Design review of a minibinder against an MmcQ/YjbR family DNA-binding protein

The target was an MmcQ/YjbR family DNA-binding protein from Bacteroidota.

Target sequence: MSPAETLYHQIAAELPDAVESKMFGAKCLKAPNGKALAMYWKDCMVFKLTGDAAAAALSLDGAQVFTPMDNRPMNGWILVPFDYAERWKGLAEEALAYVRQIEK

Starting binder sequence: SSEEIRRLVDQIMDVQMRIYRVEKGPNGSEEELERLVRELFELLERLEEASGDPKQFEKGLEFLADLHEGEANYEEFVESVPNQ

Predicted starting complex, target first:
Amino acid sequence: MSPAETLYHQIAAELPDAVESKMFGAKCLKAPNGKALAMYWKDCMVFKLTGDAAAAALSLDGAQVFTPMDNRPMNGWILVPFDYAERWKGLAEEALAYVRQIEK
Amino acid sequence: SSEEIRRLVDQIMDVQMRIYRVEKGPNGSEEELERLVRELFELLERLEEASGDPKQFEKGLEFLADLHEGEANYEEFVESVPNQ
């Protein structure tokens, strides 16, 4: 298991109220309301973010809007490479707080 | 058309259930999973074209991502897609 995947599972275990699940064949984390807040993707993590948190994440070198299929960016989902793994837990906490406030 | 949208949603939900089964299998094939996910995305593209809503691909992905594990809610998905 890579260091990135190990850290992902550690964050998942430490993140309050979040549960490990799957989406589109990838590991993900879901809030209690069923909204996905983060994914594990090819040694990176992808976070559902908005506002200042999204802008801050995108400023990191190598971060980008998640684009799993060519020409199809998933707005609001920010891929953050393992080079910034020290930021992953904080980003997961922000993503959890955000998606818990999303209604319907 | 409404008929085309219902047909595409049916196909999407069928592929989603196949993805679920591969994910739950004892040694789920990554090759098969990648093929199914690609098929899922291609169907979502066709659904967007049929719906006339340029945001339908993103909306469809979000709907599928929010499904409870193993749940298939065909009626809810169909109702979420705009009709001409």

All structures, and all effects on binding, were computed rather than measured.

Upon the replacement Phe41Gln in the starting binder, the complex was predicted to form far less readily. Phe41, on the binder's second helix, had rested against Pro68 and Met69 in a target loop, whereas the variant could not be placed reliably on the target. A polar amide was probably a poor substitute for an aromatic ring against these nonpolar side chains. The starting design remained the running best.

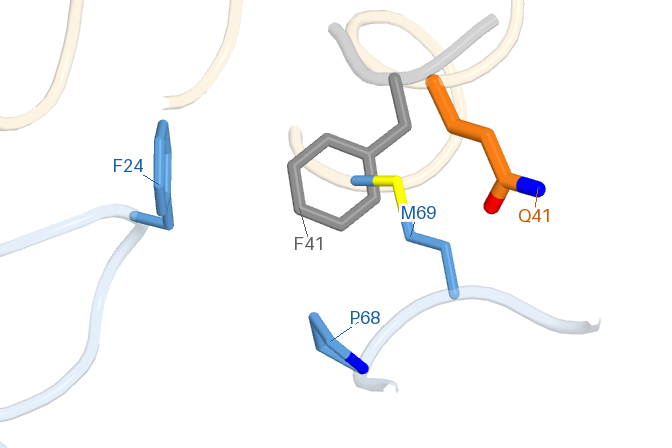
Phe41Gln, with the old side chain in gray, the new one in orange, and target Phe24, Pro68 and Met69 in blue. Throughout, dashed lines are the polar contacts of just the one model drawn; the text goes by what most predictions agree on, which may be fewer bonds.

The predicted effect on affinity of Val37Tyr with Glu45Asp, both on the second helix, was detrimental. Val37 had touched the target's Phe24, while Glu45 had lain against target Met69 and formed a salt bridge with Arg72. No dependable binding geometry emerged. The larger ring may have crowded the interface, or the shorter acid may have fallen short of its partners, but this variant could not separate the two.

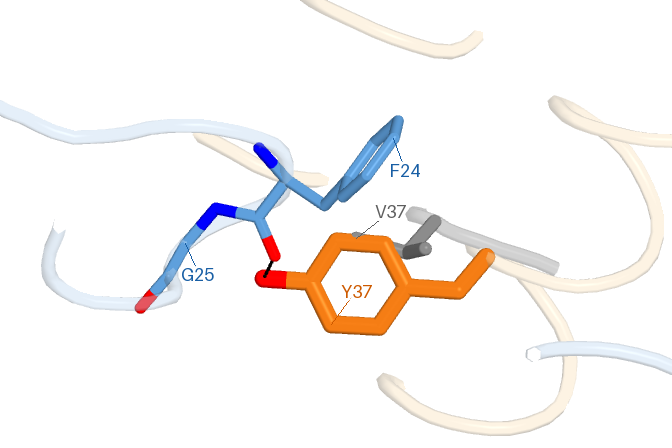
Val37Tyr beside target Phe24 and Gly25.

If Phe57Trp was introduced into the third helix, binding was expected to stay about the same. Tryptophan met the target's Met69 and Arg72 just as phenylalanine had. The site apparently had room for a larger aromatic ring without rewarding it, and Phe57 was kept.

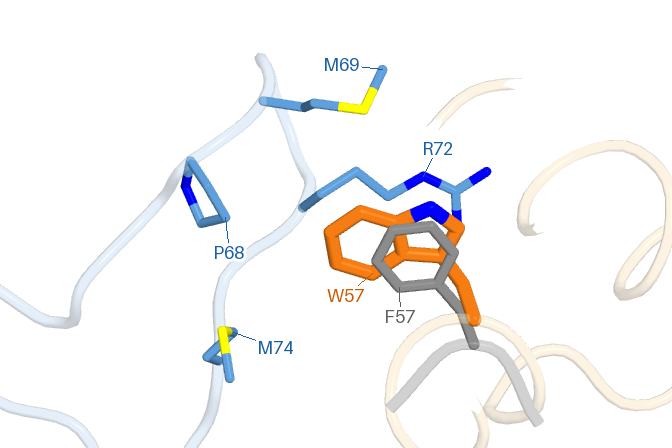
Phe57Trp with target Pro68, Met69, Arg72 and Met74.

With the running best as the baseline, Asp66Trp lowered predicted affinity. Asp66, at the end of the third helix, had sat against the target's Lys35 and paired with its positive charge. The variant had no reliable placement, plausibly because a bulky, neutral indole could not replace that salt bridge.

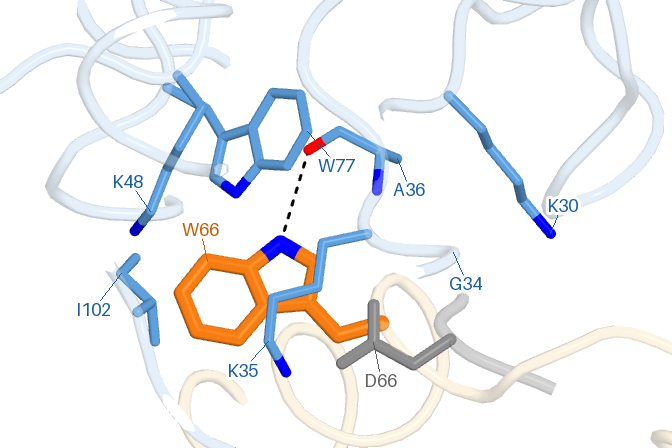
Asp66Trp among target residues including Lys30, Lys35, Ala36 and Lys48.

When Ala65Met was introduced into the third helix, the modelled complex was about as tight as before. Methionine preserved alanine's contacts with target Met23 and Phe24 and its backbone hydrogen bond to Lys30, and also reached target Trp77. The binder's Glu58 gained hydrogen bonds to target Asn75. The contacts did not explain why these additions brought no benefit, and the replacement was set aside.

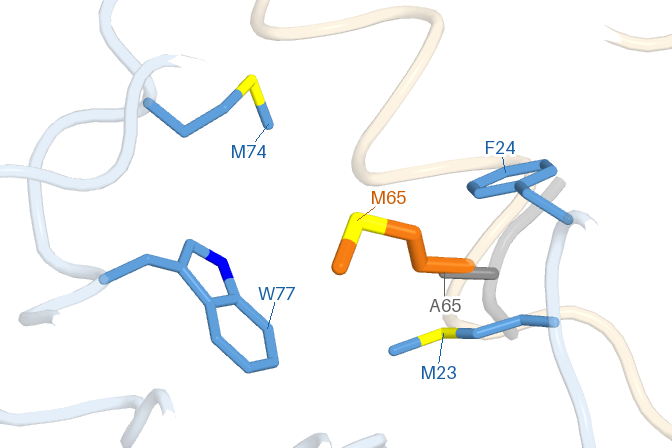
Ala65Met with target Met23, Phe24, Met74 and Trp77.

Against the target, Glu45Trp together with Ala65Lys made for a far worse predicted binder, with no trustworthy bound arrangement. The first replacement removed the acid that had paired with target Arg72. The second put a positive charge beside the target's nonpolar Met23 and Phe24 and near its Lys30. Since methionine had been tolerated at binder position 65, charge seemed a likelier problem there than length, although either replacement could have caused the loss.

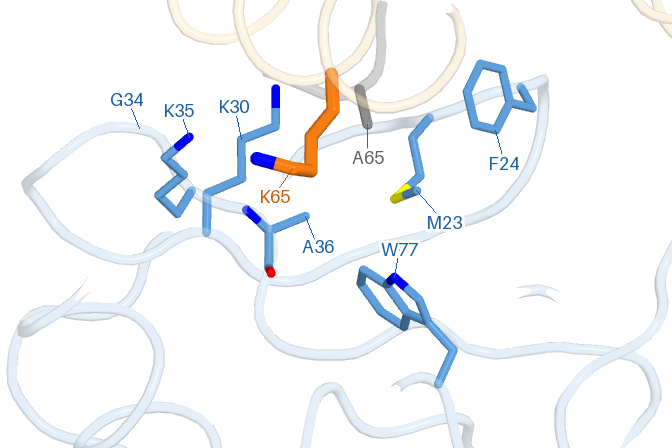
Ala65Lys, laid onto the earlier design's pose, near target Met23, Phe24, Lys30 and Trp77.

Upon the replacement Glu48Asp in the second helix, the complex was predicted to form less readily. Glu48 had made a salt bridge with the target's Arg72, and the variant's position on the target was uncertain. Aspartate carries the same charge on a chain one methylene shorter, which suggested that reach mattered here.

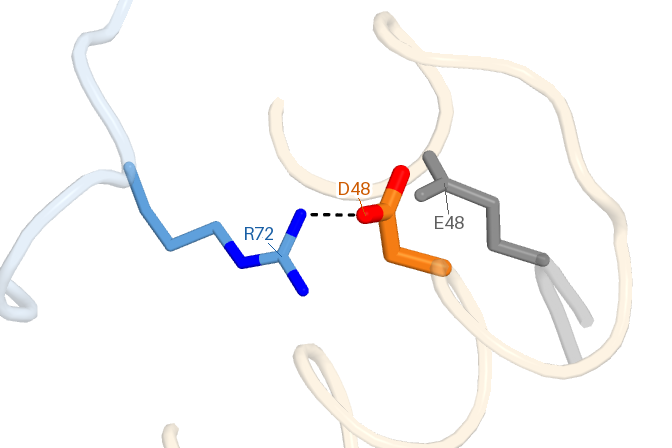
Glu48Asp and target Arg72.

Essentially no effect on affinity was expected from Ile5Val. Neither side chain at this first-helix position made lasting contact with the target, so trimming one carbon presumably left the interface alone. Ile5 was retained.

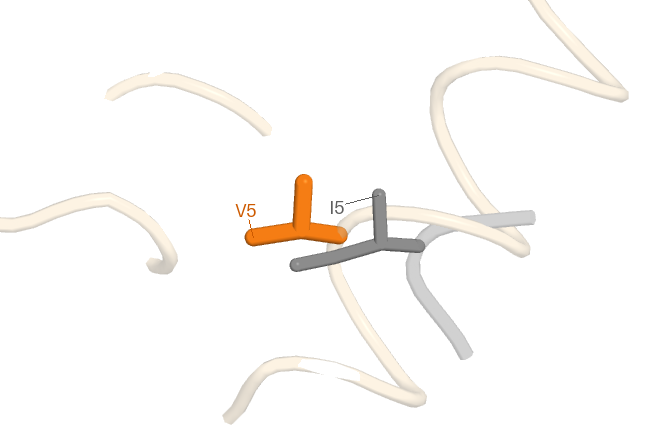
Ile5Val, with no target residue close enough to be drawn.

If Glu23Val was introduced into the first helix, binding was predicted to weaken greatly. Glu23 had lain along the target's Lys22 and Gly25 and hydrogen bonded to the backbone of that glycine. No convincing complex was obtained with valine, whose short, nonpolar side chain probably offered little to either a backbone group or a charged lysine.

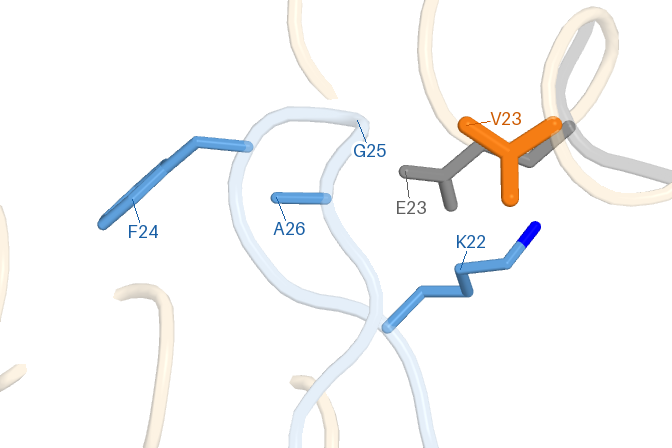
Glu23Val, laid onto the earlier design's pose, with target Lys22, Phe24, Gly25 and Ala26.

Relative to the running best, Leu64Trp lowered computed affinity sharply. Leu64, on the third helix, had been among the aliphatic binder residues surrounding the target's Phe24. The variant found no well-defined fit, perhaps because the indole took up space that the target's ring needed.

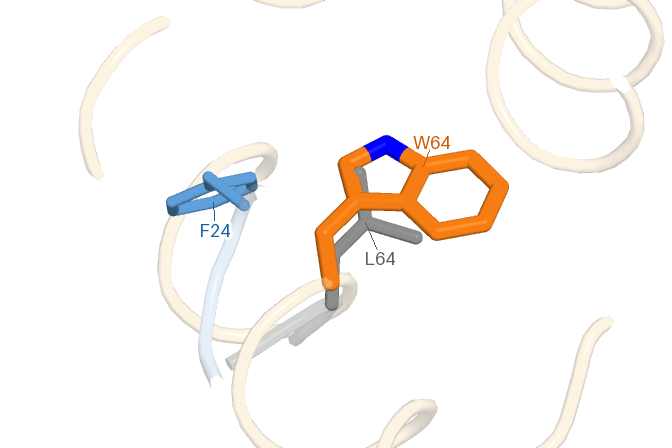
Leu64Trp beside target Phe24.

When Leu40Tyr was introduced, the predicted complex was much weaker. Leu40 had approached the same target Phe24 from the second helix, and again the variant could not be positioned with confidence. A larger ring bearing a hydroxyl may have disturbed either this nonpolar contact or the packing between the binder's helices.

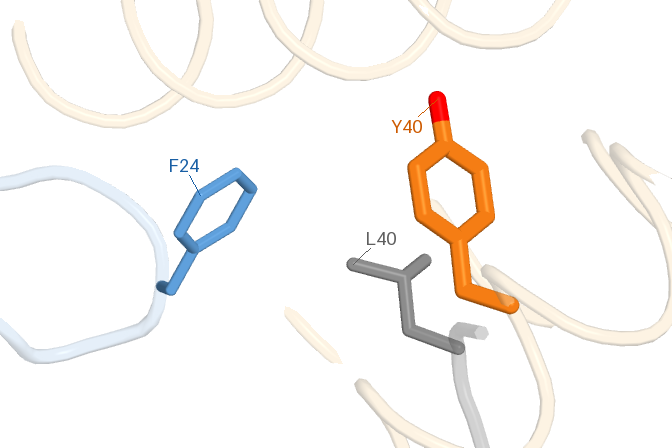
Leu40Tyr beside target Phe24.

Against the target, Leu33Gln made for a binder of roughly unchanged predicted affinity. Glutamine kept this second-helix position in contact with target Gly25, so a hydrophobic side chain seemed unnecessary there. Elsewhere, the binder's Asp66 gained a hydrogen bond to the backbone of target Ala36, while its Glu45 lost contact with target Met69. The starting design was still the running best.

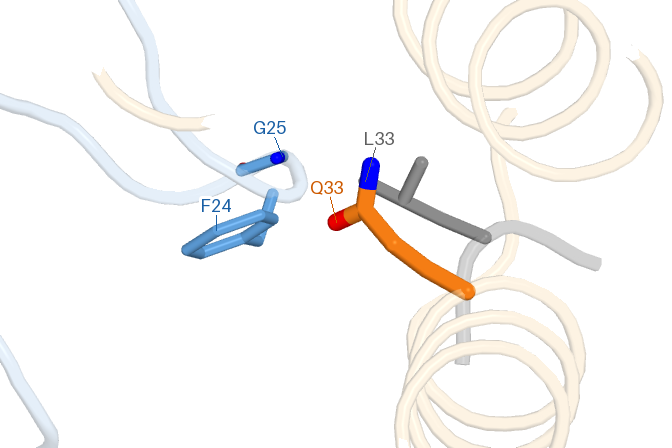
Leu33Gln with target Phe24 and Gly25.

Upon the replacement Glu23Asp, the complex was predicted to form more readily. Aspartate exchanged glutamate's packing and its hydrogen bond to target Gly25 for a salt bridge with target Lys22. The binder's Ile19 now reached target Phe24, and its Asp66 bonded to the backbone of target Ala36, although its Glu45 lost both the contact with target Met69 and the salt bridge to Arg72. Read alongside the valine variant, this suggested that the position favored an acid, with the shorter one better placed for the lysine. This variant became the running best.

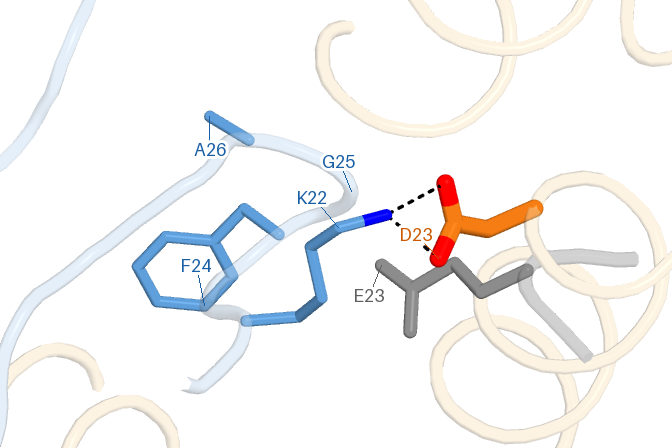
Glu23Asp with target Lys22, Phe24, Gly25 and Ala26.

The predicted effect on affinity of Val37Tyr, now made alone on the design carrying Asp23, was strongly detrimental. Valine had touched target Phe24, and with tyrosine there was no reliable bound structure. This time the loss belonged to the tyrosine itself. As at binder positions 40 and 64, a large aromatic residue appeared to overfill the space around the target's ring.

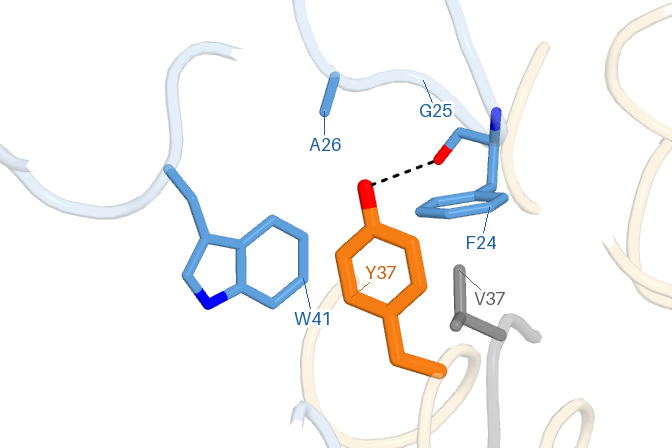
Val37Tyr with target Phe24, Gly25, Ala26 and Trp41.

If Glu45Ala was introduced, binding was predicted to improve. In the running best, Glu45 only grazed target Arg72, whereas alanine sat against both that arginine and target Met69. The binder's Glu49 gained a salt bridge to the arginine, its Phe41 reached target Trp41, and its Phe57 reached target Pro68. Meanwhile, binder Val37 and Leu40 lost contact with target Phe24. Removing a long, underused side chain may have let the second helix settle closer to the target loop bearing Met69. Ala45 was carried forward with Asp23.

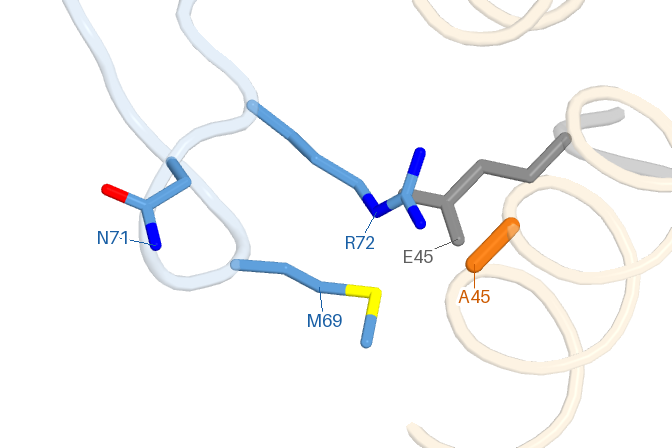
Glu45Ala with target Met69, Asn71 and Arg72.

With this running best as the baseline, Glu42Gln kept predicted affinity about level. Both side chains, on the second helix, only brushed target Met69, so the charge seemed to matter little. The binder's Glu62 gained a hydrogen bond to target Trp77, and its Glu58 lost contact with target Met74. The replacement was not kept.

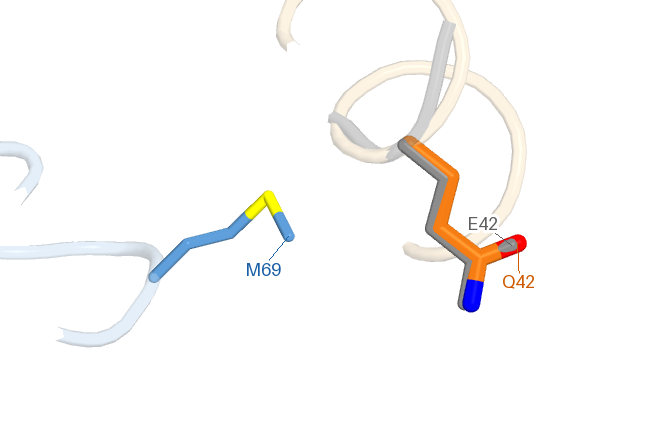
Glu42Gln and target Met69.

When Ala45Leu was introduced, the modelled complex was weaker. Leucine still touched target Met69 and Arg72, but the binder's Glu49 lost its salt bridge to that arginine. Binder Glu58 and Ala65 also parted from target Met74 and Phe24, respectively. New contacts, from binder Val37 to target Phe24 and from binder Glu62 to target Met74 and Trp77, did not compensate. Alanine's advantage therefore seemed to lie in small size more than in nonpolar character, and it stayed.

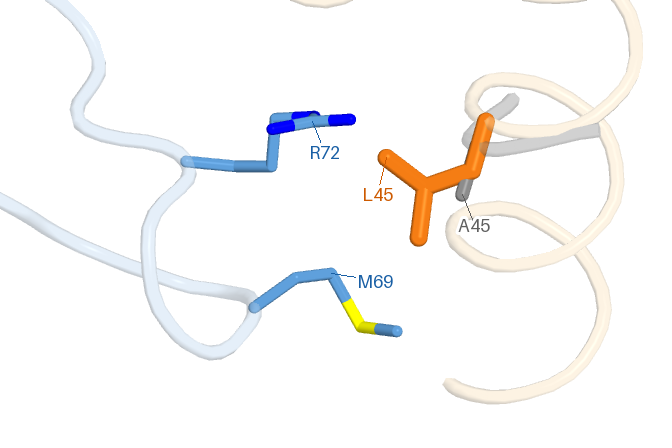
Ala45Leu with target Met69 and Arg72.

Against the target, Glu62Tyr made for a far worse predicted binder. Glu62, on the third helix, had formed a salt bridge with target Lys48. Tyrosine lay against the target's Lys48, Met74 and Trp77 and hydrogen bonded to both the lysine and the backbone of Asn75. Binder Glu58 gained packing against target Asn75, while binder Ala65 lost touch with target Phe24. The charge pair was probably worth more than the broader neutral contact, and Glu62 was retained.

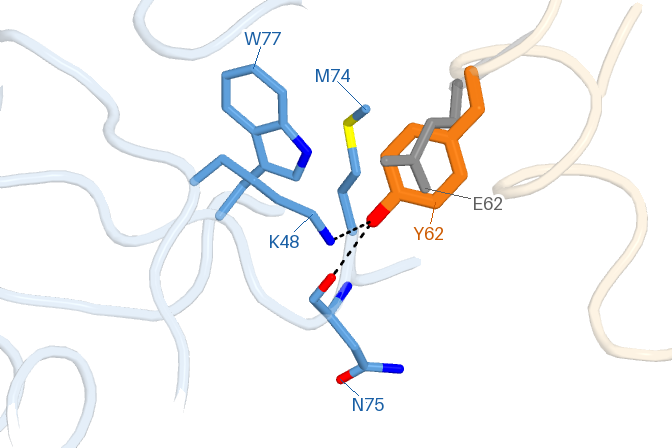
Glu62Tyr with target Lys48, Met74, Asn75 and Trp77.

Upon the paired replacements Gln16Asn and Glu58Ser, the complex was predicted to form far more readily. Position 16, on the first helix, had no persistent target contact before or after. On the third helix, Glu58 had touched target Met74 and hydrogen bonded to Asn75, whereas serine sat against that asparagine and bonded to its backbone. The binder's Ala65 lost its contact with target Phe24, which was evidently dispensable here. A short hydroxyl side chain may have suited a close approach to the target loop, but an indirect effect of Asn16 was also possible, and neither replacement was tested alone. Both were kept.

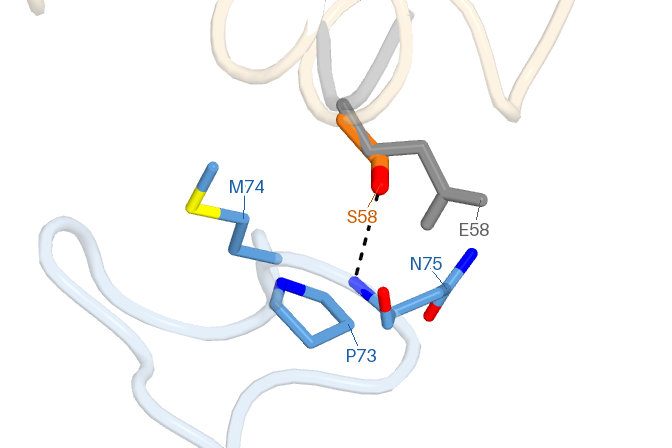
Glu58Ser with target Pro73, Met74 and Asn75.

The best design overall carried Gln16Asn, Glu23Asp, Glu45Ala and Glu58Ser. It was predicted to bind far better than the starting design, and its interface was modelled with confidence.

Final binder sequence: SSEEIRRLVDQIMDVNMRIYRVDKGPNGSEEELERLVRELFELLARLEEASGDPKQFSKGLEFLADLHEGEANYEEFVESVPNQ

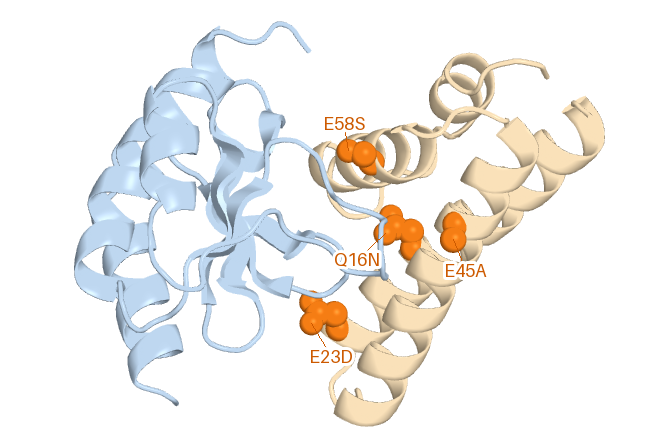
The whole final complex, with the target in pale blue, the binder in pale orange, and side chains that differ from the start as orange spheres.

The predictions favored a nonpolar center built around the target's Phe24 and its loop from Pro68 to Asn75. In the final model, binder Phe41 touched target Phe24, Trp41, Pro68 and Met69, binder Phe57 covered target Pro68, Met69 and Arg72, and binder Leu61 lay against target Phe24 and Met74. Position 41 strongly preferred phenylalanine to glutamine, while position 57 accepted either aromatic residue tried. Position 65, beside target Met23, tolerated alanine or methionine, and backbone hydrogen bonds linked both it and binder Leu67 to target Lys30.

Around that center, the predictions favored acids of suitable length facing the target's basic residues: binder Asp23 for target Lys22, Glu48 and Glu49 for target Arg72, Glu62 for target Lys48, and Asp66 for target Lys35. The shorter acid was preferred at position 23 and the longer at position 48. Small residues suited the approach to the target loop, namely alanine at binder position 45 and possibly serine at 58, which was only seen together with Asn16.

The changes to avoid, by these predictions, were large aromatic residues at binder positions 37, 40 and 64, a polar amide at 41, added bulk at 45, and hydrophobic or aromatic residues in place of the acids at 23, 62 and 66. Extra contacts alone were a poor guide to predicted affinity, particularly when a larger side chain gained them at the cost of a salt bridge.